The target is a DUF1854 domain-containing protein from Pseudomonadota, possibly just one domain of it.

Target sequence: MTDWRLRESTQGKLALYKGEELVADRVMPVLAFPFSAPNESISIVDEYSKELAWLDRLDQLDAGSQAVVKDYLAVREFRPTVLRITSVSTYSTPSIWTLETDKGSCKFELPTDESIRRLGGSRLVLTHANGMQFIIEDLLALDARSRQILARFMA

Starting binder, a 66-residue minibinder: SAREAFEREFERAKREHQRRHREAQDRLRAAGGDEEAREALQELRLFLRRLAQELDSIRFAFEASQ

Here is the predicted structure of the unmutated complex.
């Protein structure tokens, strides 16, 4: 059991406490193994990337702190960036897409149309059937084929 | 199998990373007021985390290619 605690702070950052003492108010959790082990090996860093605290496991925190960290990480988990959509198996869901990402080429299973979510502007999140998320940083920057494929699913 | 061999090597590397990170933390606590040593150990922890993230992305690429 750790006495580290995390709470929401302004500007979308977190505040780190040790017991009741505020240690820093602009921290963020960073995962060492965001794909393989998203609930362990968590570094709490300040705005200068200095590690202020280390958690072997997320469940060492109280329930409130766990929720705050999980909510923050839901936006910043390991999320390959989609560079191109090269093909799809069908234009109805579930559909298997072949993607090129900054982490390599892969197969992506789109379970429902709702698995494509816009985050604001032209940024999208694709959620795989297994729960893994892929980021399109800018829909407008994709090649024409990729945009056409997305348009067929986002109507 | 190739999958089983990859799994074993990945888990070995992950455990080694976790061990090295704990070592760096212990050495940082023991460094006292030696500012140069403390800065080097902080940089080592950052390096180890980045290396772990690279290892994890290799794991992702392997799984995606199956």
């Amino acid at each position: 059991m750790t006495d580290w605690r995390l709470r929401e702070s302004t500007q979308g950052k977190l505040a780190l406490y040790k017991g009741e003492e505020l240690v820093a108010d602009r921290v963020m959790p960073v995962l060492a193994f965001p794909f393989s082990a998203p609930n362990e090996s968590i570094s709490i860093v300040d705005e200068y990337s200095k590690e202020l605290a280390w958690l072997d496991r997320l469940d060492q925190l109280d329930a409130g702190s766990q929720a705050v960290v999980k909510d923050y990480l839901a936006v910043r988990e390991f999320r390959p960036t989609v560079l191109r959509i090269t093909s799809v198996s069908t234009y109805s869901t579930p559909s298997i897409w072949t993607l090129e990402t900054d982490k390599g080429s892969c197969k992506f299973e789109l379970p429902t149309d709702e698995s494509i979510r816009r985050l604001g502007g032209s940024r999208l999140v694709l959620t795989h059937a297994n729960g893994m998320q892929f980021i399109i940083e800018d829909l407008l920057a994709l090649d024409a084929r990729s945009r056409q494929i997305l348009a067929r699913f986002m109507a | 199998s190739a999958r089983e061999a990859f799994e074993r090597e990945f888990e070995r590397a992950k455990r080694e990373h976790q061990r090295r990170h704990r070592e760096a933390q212990d050495r940082l606590r023991a460094a006292g007021g030696d500012e140069e040593a403390r800065e080097a150990l902080q940089e080592l922890r950052l390096f180890l985390r980045r290396l772990a993230q690279e290892l994890d992305s290799i794991r992702f690429a392997f799984e995606a290619s199956q």

The target's site centers on a loop running from A32 to A37, which includes the aromatic F33 and F35. It also takes in acidic E40 and E51, aromatic W54, and a largely nonpolar patch involving F78, C106 and M132. The binder meets this surface with two helices.

All structures here are model-generated, and all binding effects are predicted from them rather than measured. Each variant is made from the working design, the best so far, and its mutations are dropped unless it replaces that design. Below, residues belong to the binder unless marked as the target's.

## Variant 1

Q25 in helix 1 rests on target W54. In helix 2, R59 lies against target F35 and A61 grazes target K103. Does Q25→Y + R59→Y + A61→N improve binding?

Result: No, predicted binding is far worse. No reliable bound arrangement emerges, so contacts cannot explain the loss.

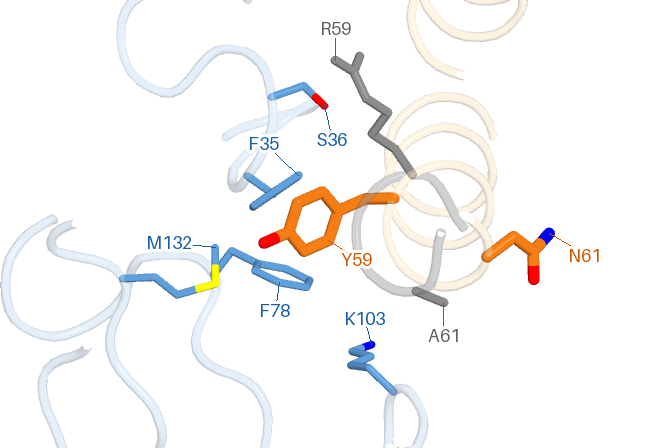
R59→Y + A61→N overlaid on the earlier pose near target F35, F78 and K103, with old side chains gray, new ones orange and target residues blue. Dashes in these pictures mark polar contacts in a single prediction; the text counts only contacts that most of the models share.

## Variant 2

Q25 contacts target W54, while S57 and A61 in helix 2 only brush target K103. Following Q25→G + S57→T + A61→L, how does the binder compare with the working design?

Result: It is predicted to bind far worse. T57 meets target K103 and L61 meets target C106, but G25 has no lasting contact. The binder shifts and loses packing on target E51 and F35, which probably outweighs the gains.

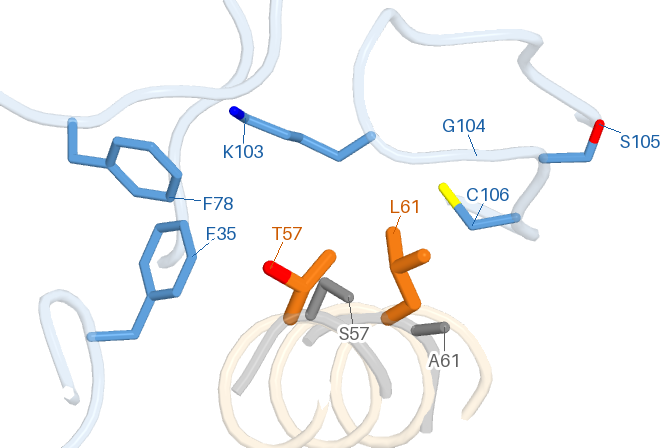
A61→L + S57→T near target F35, K103 and C106, with the old binder overlaid on the new pose.

## Variant 3

Q25 leans on target W54, and A61 skims target K103. How does Q25→Y + A61→N bind compared with the working design?

Result: Much more weakly, by prediction. Y25 covers target A53 and W54, while N61 makes only glancing contacts. R29 now sits near target K18, so repulsion between positive charges may contribute.

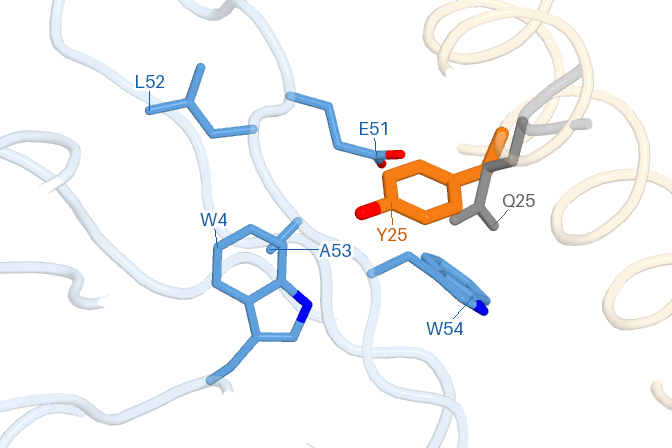
Q25→Y beside target E51, L52, A53 and W54.

## Variant 4

In helix 2, E63 contacts target F35, L55 grazes target F33, and A64 brushes target S105 and C106. Does L55→Y + E63→D + A64→F leave affinity intact?

Result: No, predicted affinity drops sharply, and the binder has no dependable placement. Two added rings may crowd the interface, but no mutation can be singled out.

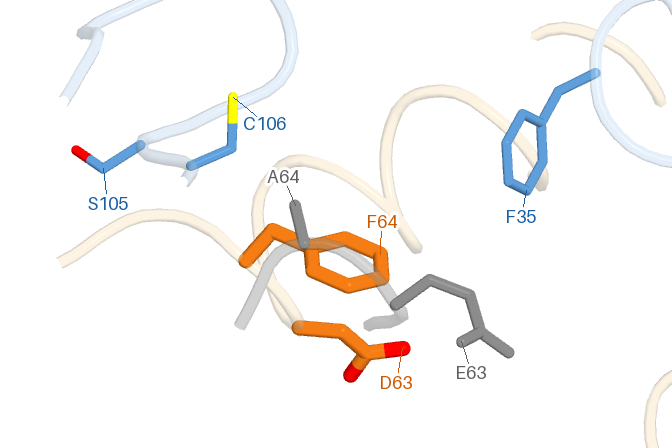
A64→F + E63→D overlaid on the earlier pose near target F35, S105 and C106.

## Variant 5

In helix 1, F10 rests on target S36 and H17 on target F33. E63 meets target F35. Does F10→Y + H17→Y + E63→Q damage binding?

Result: It does; modelled binding suffers. Y10 hydrogen-bonds to target S36, and Y17 contacts target A32, F33 and W54. However, Q63 and R59 leave target F35, and Q18 loses its hydrogen bond to target E40, plausibly a poor trade.

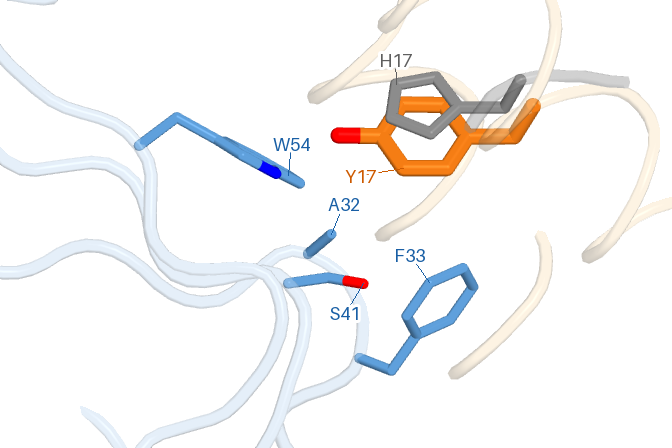
H17→Y beside target A32, F33 and W54.

## Variant 6

R59 touches target F35, and its helix 2 neighbor F60 nestles against target F35, F78 and M132. Compared with the working design, has R59→Y + F60→D improved binding?

Result: No, computed binding has declined steeply, with no trustworthy pose. Aspartate likely suits this nonpolar patch poorly, though its effect is not isolated.

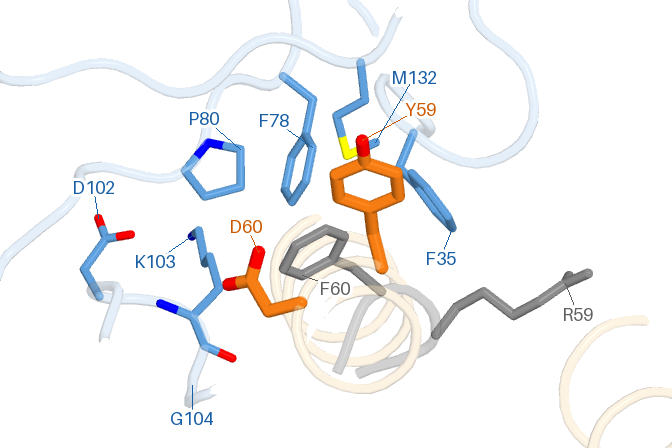
F60→D + R59→Y overlaid on the earlier pose near target F35, F78 and M132.

## Variant 7

S57 scarcely reaches target K103. Does S57→M improve binding?

Result: No, it is predicted to be roughly neutral, and it is not kept. M57 finds no steady partner, which may explain why the longer side chain adds nothing. Q18 loses its hydrogen bond to target S41.

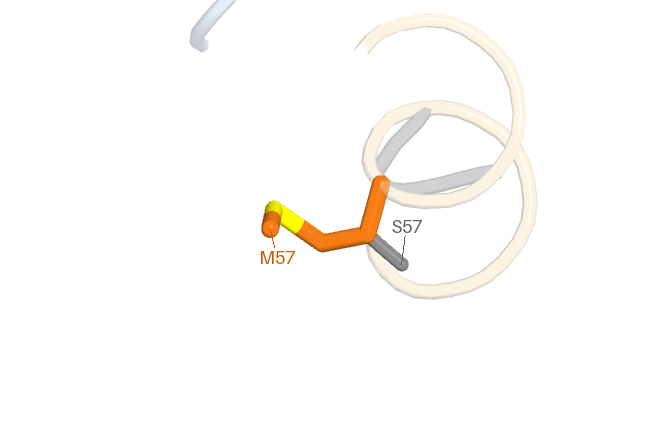
S57→M, with the old binder overlaid on the new pose and no target residue close enough to draw.

## Variant 8

R59 lies against target F35. Following R59→Y alone, how does the binder compare with the working design?

Result: It is predicted to bind far worse and cannot be placed reliably. In this background, a rigid ring apparently cannot stand in for flexible, charged arginine, though no contacts show why.

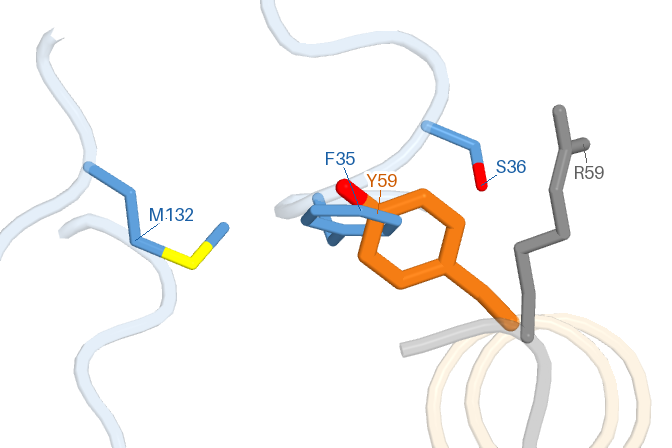
R59→Y overlaid on the earlier pose near target F35, S36 and M132.

## Variant 9

A52 in helix 2 sits against target A32 and F33. How does A52→G bind compared with the working design?

Result: Its modelled binding is much weaker. G52 hardly reaches either residue. Removing the methyl group probably loosens a close fit, and glycine may also destabilize the helix.

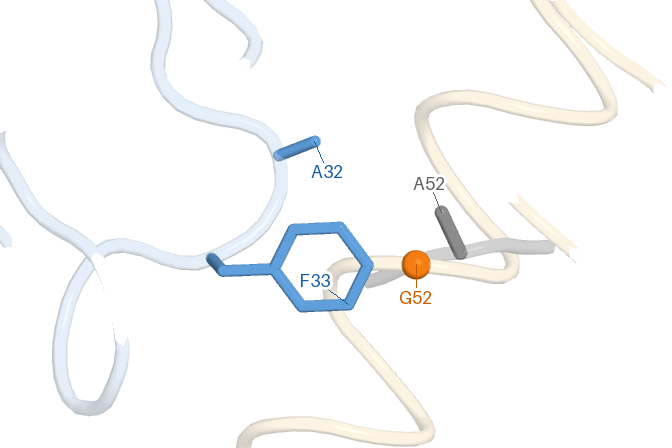
A52→G beside target A32 and F33.

## Variant 10

K14 in helix 1 lies along target F33 and forms a salt bridge with target E40. L55 grazes target F33. Does K14→M + L55→M leave affinity intact?

Result: No, expected affinity falls steeply, and no convincing pose appears. Methionine cannot preserve the salt bridge, a plausible but unisolated cause.

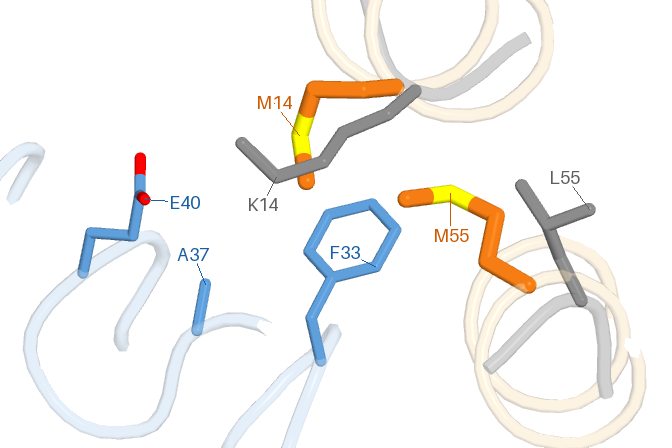
K14→M + L55→M overlaid on the earlier pose near target F33, A37 and E40.

## Variant 11

K14 engages target F33 and E40, while Q25 meets target W54. Does K14→W + Q25→Y damage binding?

Result: It does; predicted binding suffers badly, leaving the placement uncertain. Tryptophan adds bulk and removes the charge facing target E40, though Y25 may also contribute.

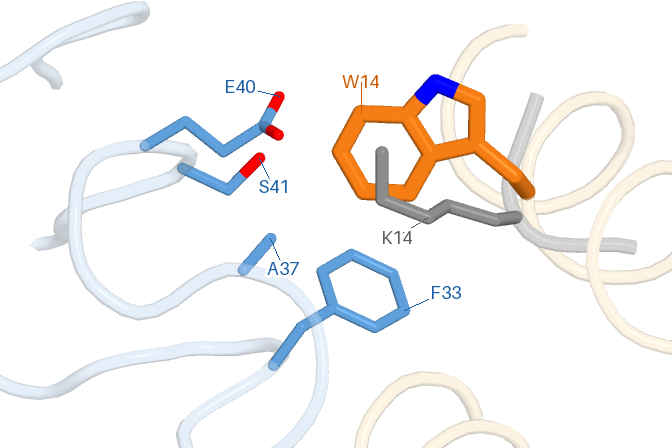
K14→W overlaid on the earlier pose near target F33, E40 and S41.

## Variant 12

In helix 2, R45 forms a salt bridge with target E51, D56 hydrogen-bonds to target F35 and S36, and A64 skims target S105 and C106. Has R45→D + D56→P + A64→T improved on the working design's binding?

Result: No, computed binding has declined greatly, with no credible pose. D45 could repel target E51, while proline removes hydrogen-bonding ability and may kink the helix.

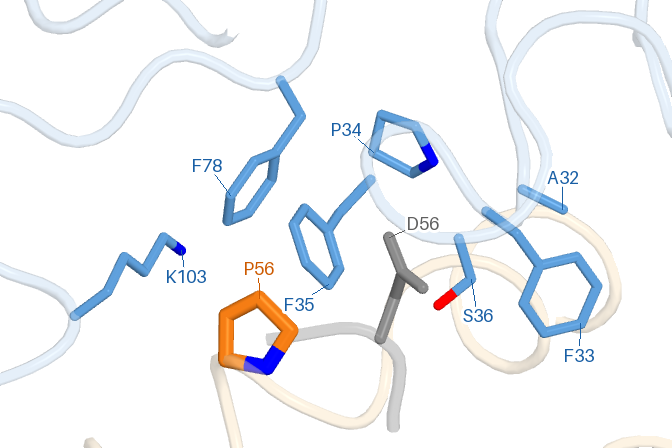
D56→P overlaid on the earlier pose near target F33, P34, F35 and S36.

## Variant 13

F10 contacts target S36, and A61 just reaches target K103. Does F10→Y + A61→S improve binding?

Result: No, predicted binding is worse. Y10 hydrogen-bonds to target S36 and S61 to the backbone of target S105, but Q18 loses its bonds to target E40 and S41. As in variant 5, the new contacts may not repay disturbing Q18.

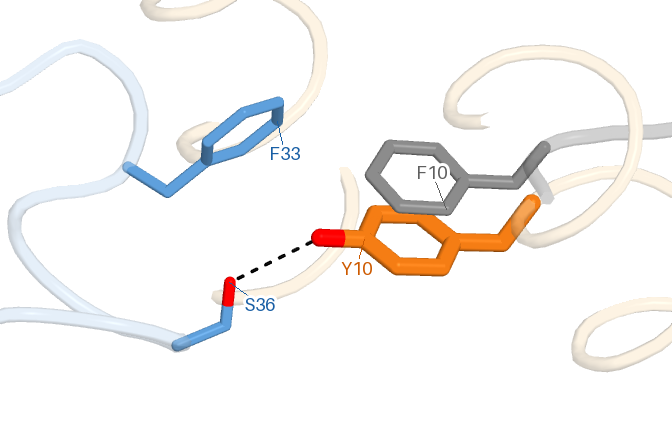
F10→Y beside target F33 and S36.

## Variant 14

K14 pairs with target E40, Q18 in helix 1 hydrogen-bonds to target E40 and S41, and A52 abuts target A32 and F33. Following K14→N + Q18→Y + A52→M, how does the binder compare with the working design?

Result: It is expected to bind far worse and has no reliable pose. Disrupted polar contacts or crowding at position 52 could be responsible.

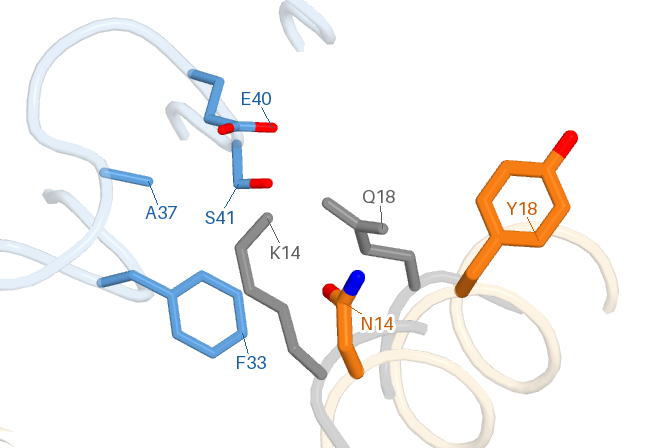
Q18→Y + K14→N overlaid on the earlier pose near target F33, E40 and S41.

## Variant 15

D56 fits against the target loop from F33 to S36, hydrogen-bonding to the backbone of target F35 and S36 and to the latter's side chain. How does D56→L bind compared with the working design?

Result: Far more weakly, by prediction, with no dependable placement. Leucine's side chain cannot accept hydrogen bonds, suggesting that aspartate anchors this loop.

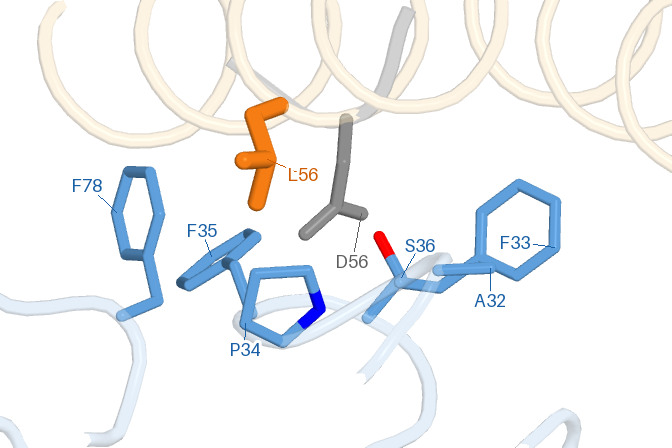
D56→L overlaid on the earlier pose near target F33, P34, F35 and S36.

## Variant 16

S57 brushes target K103, and A64, near the end of helix 2, grazes target S105 and C106. Does S57→M + A64→M leave affinity unchanged?

Result: No, predicted affinity actually increases, and this becomes the working design. M57 rests on target F78 and K103, and M64 on target C106 and M132. Since S57→M alone is neutral, the nonpolar reach of M64 probably makes the difference, perhaps in cooperation with M57.

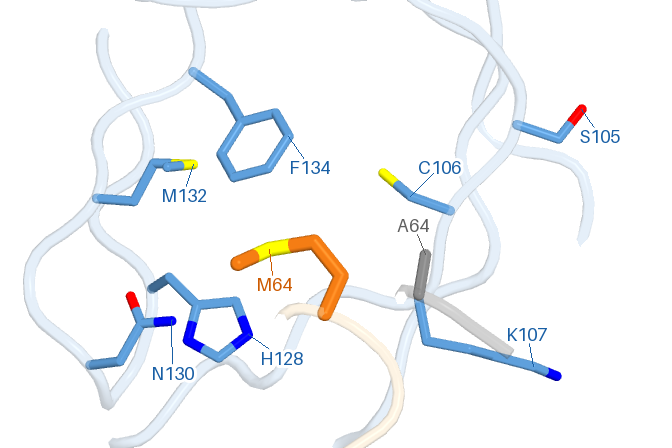
A64→M beside target S105, C106 and M132.

## Variant 17

H21 in helix 1 contacts target W54, M57 meets target F78 and K103, and E63 touches target F35. Does H21→L + M57→Y + E63→D damage binding?

Result: It does; modelled binding suffers heavily. Y57 contacts target F35 and hydrogen-bonds to the backbone of target K103, but L21 only skims target A32 and W54, and D63 disengages. H17 also leaves target F33, and M64 leaves target C106. These scattered losses likely dominate.

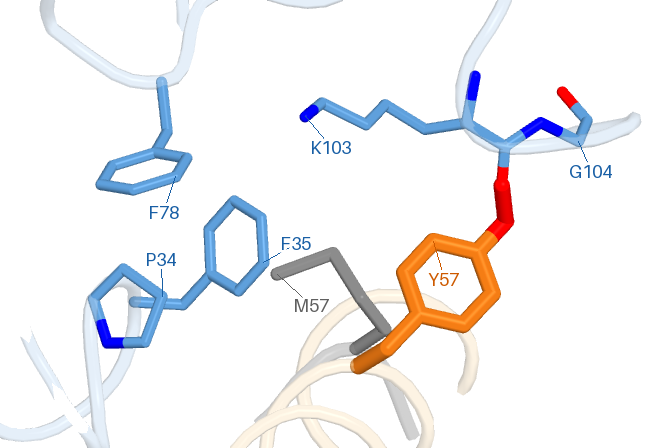
M57→Y beside target F35, F78 and K103.

## Variant 18

R45 lies against target E51 and forms a salt bridge with it. Compared with the working design, has R45→L improved binding?

Result: Yes, predicted binding has improved, and L45 joins the working design. Leucine keeps the packing, while R49 gives up other contacts to take over the salt bridge and hydrogen-bond to the backbone of target S49. Q25 also gains a hydrogen bond to target E51. This rearrangement may explain the benefit.

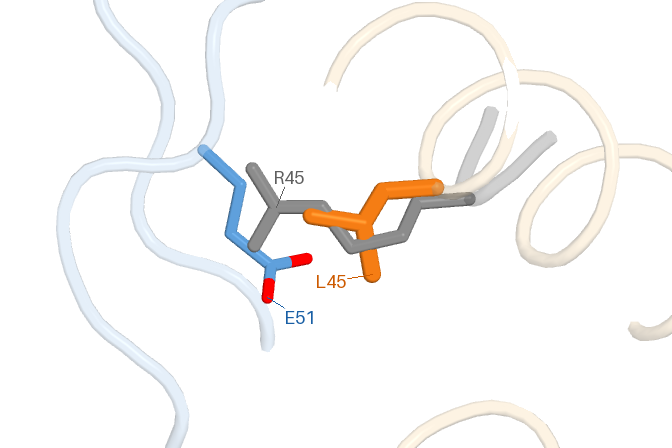
R45→L beside target E51.

## Variant 19

Q25 now engages target E51 and W54, E54 in helix 2 has no steady target partner, and R59 rests on target F35. Does Q25→Y + E54→A + R59→Y improve binding?

Result: Yes, predicted binding improves, and all three mutations are kept. Y25 spreads across target E51 through W54 and hydrogen-bonds to the backbone of target L52. Y59 contacts target S36 and hydrogen-bonds to target N130, while A54 stays unengaged.

Both tyrosines also appear in variant 1, with the opposite outcome. The intervening mutations, E54→A or the absence of N61 may let them fit, but the contacts do not settle which. R29 again approaches target K18, so that repulsion is evidently tolerable here.

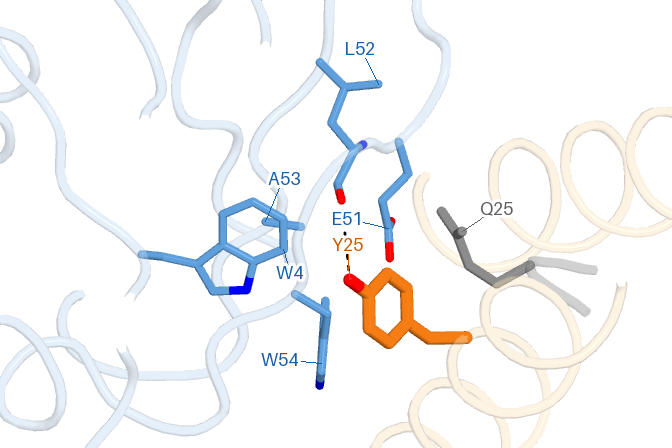
Q25→Y beside target E51, L52, A53 and W54.

## What this target wants

Variant 19 is the best design, with predicted binding far better than the start. It carries Q25→Y + R45→L + E54→A + S57→M + R59→Y + A64→M.

Final sequence: SAREAFEREFERAKREHQRRHREAYDRLRAAGGDEEAREALQELLLFLRRLAQALDMIYFAFEMSQ

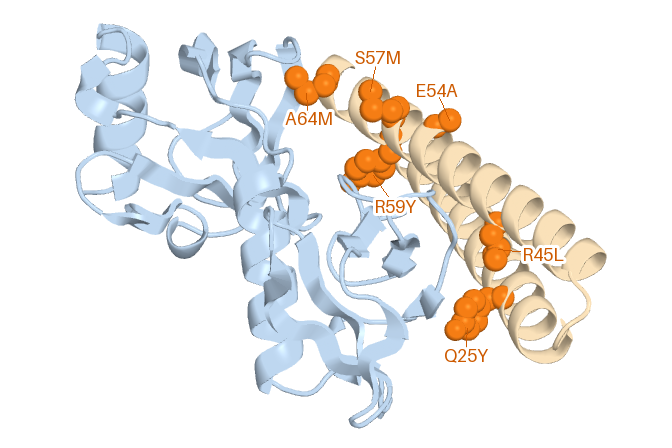
The whole final complex, with the target pale blue, the binder pale orange and side chains that differ from the start as orange spheres.

The predictions favor a close grip on the target's central loop: small A52 against target A32 and F33, and hydrogen-bonding D56 at target F35 and S36. On helix 1, they favor keeping positive K14 and polar Q18 opposite target E40.

Around this core, they favor large nonpolar side chains at positions 57, 60 and 64, covering target F35, F78, C106 and M132. Target E51 is well served by leucine at 45, with R49 supplying the charge. Tyrosines at 25 and 59 are favored only in the final combination.

The predictions argue against glycine at 52, leucine at 56, and combinations that remove the charge at 14, put an acid at 60 or disturb Q18. A new contact is worth little if established ones are lost to make it.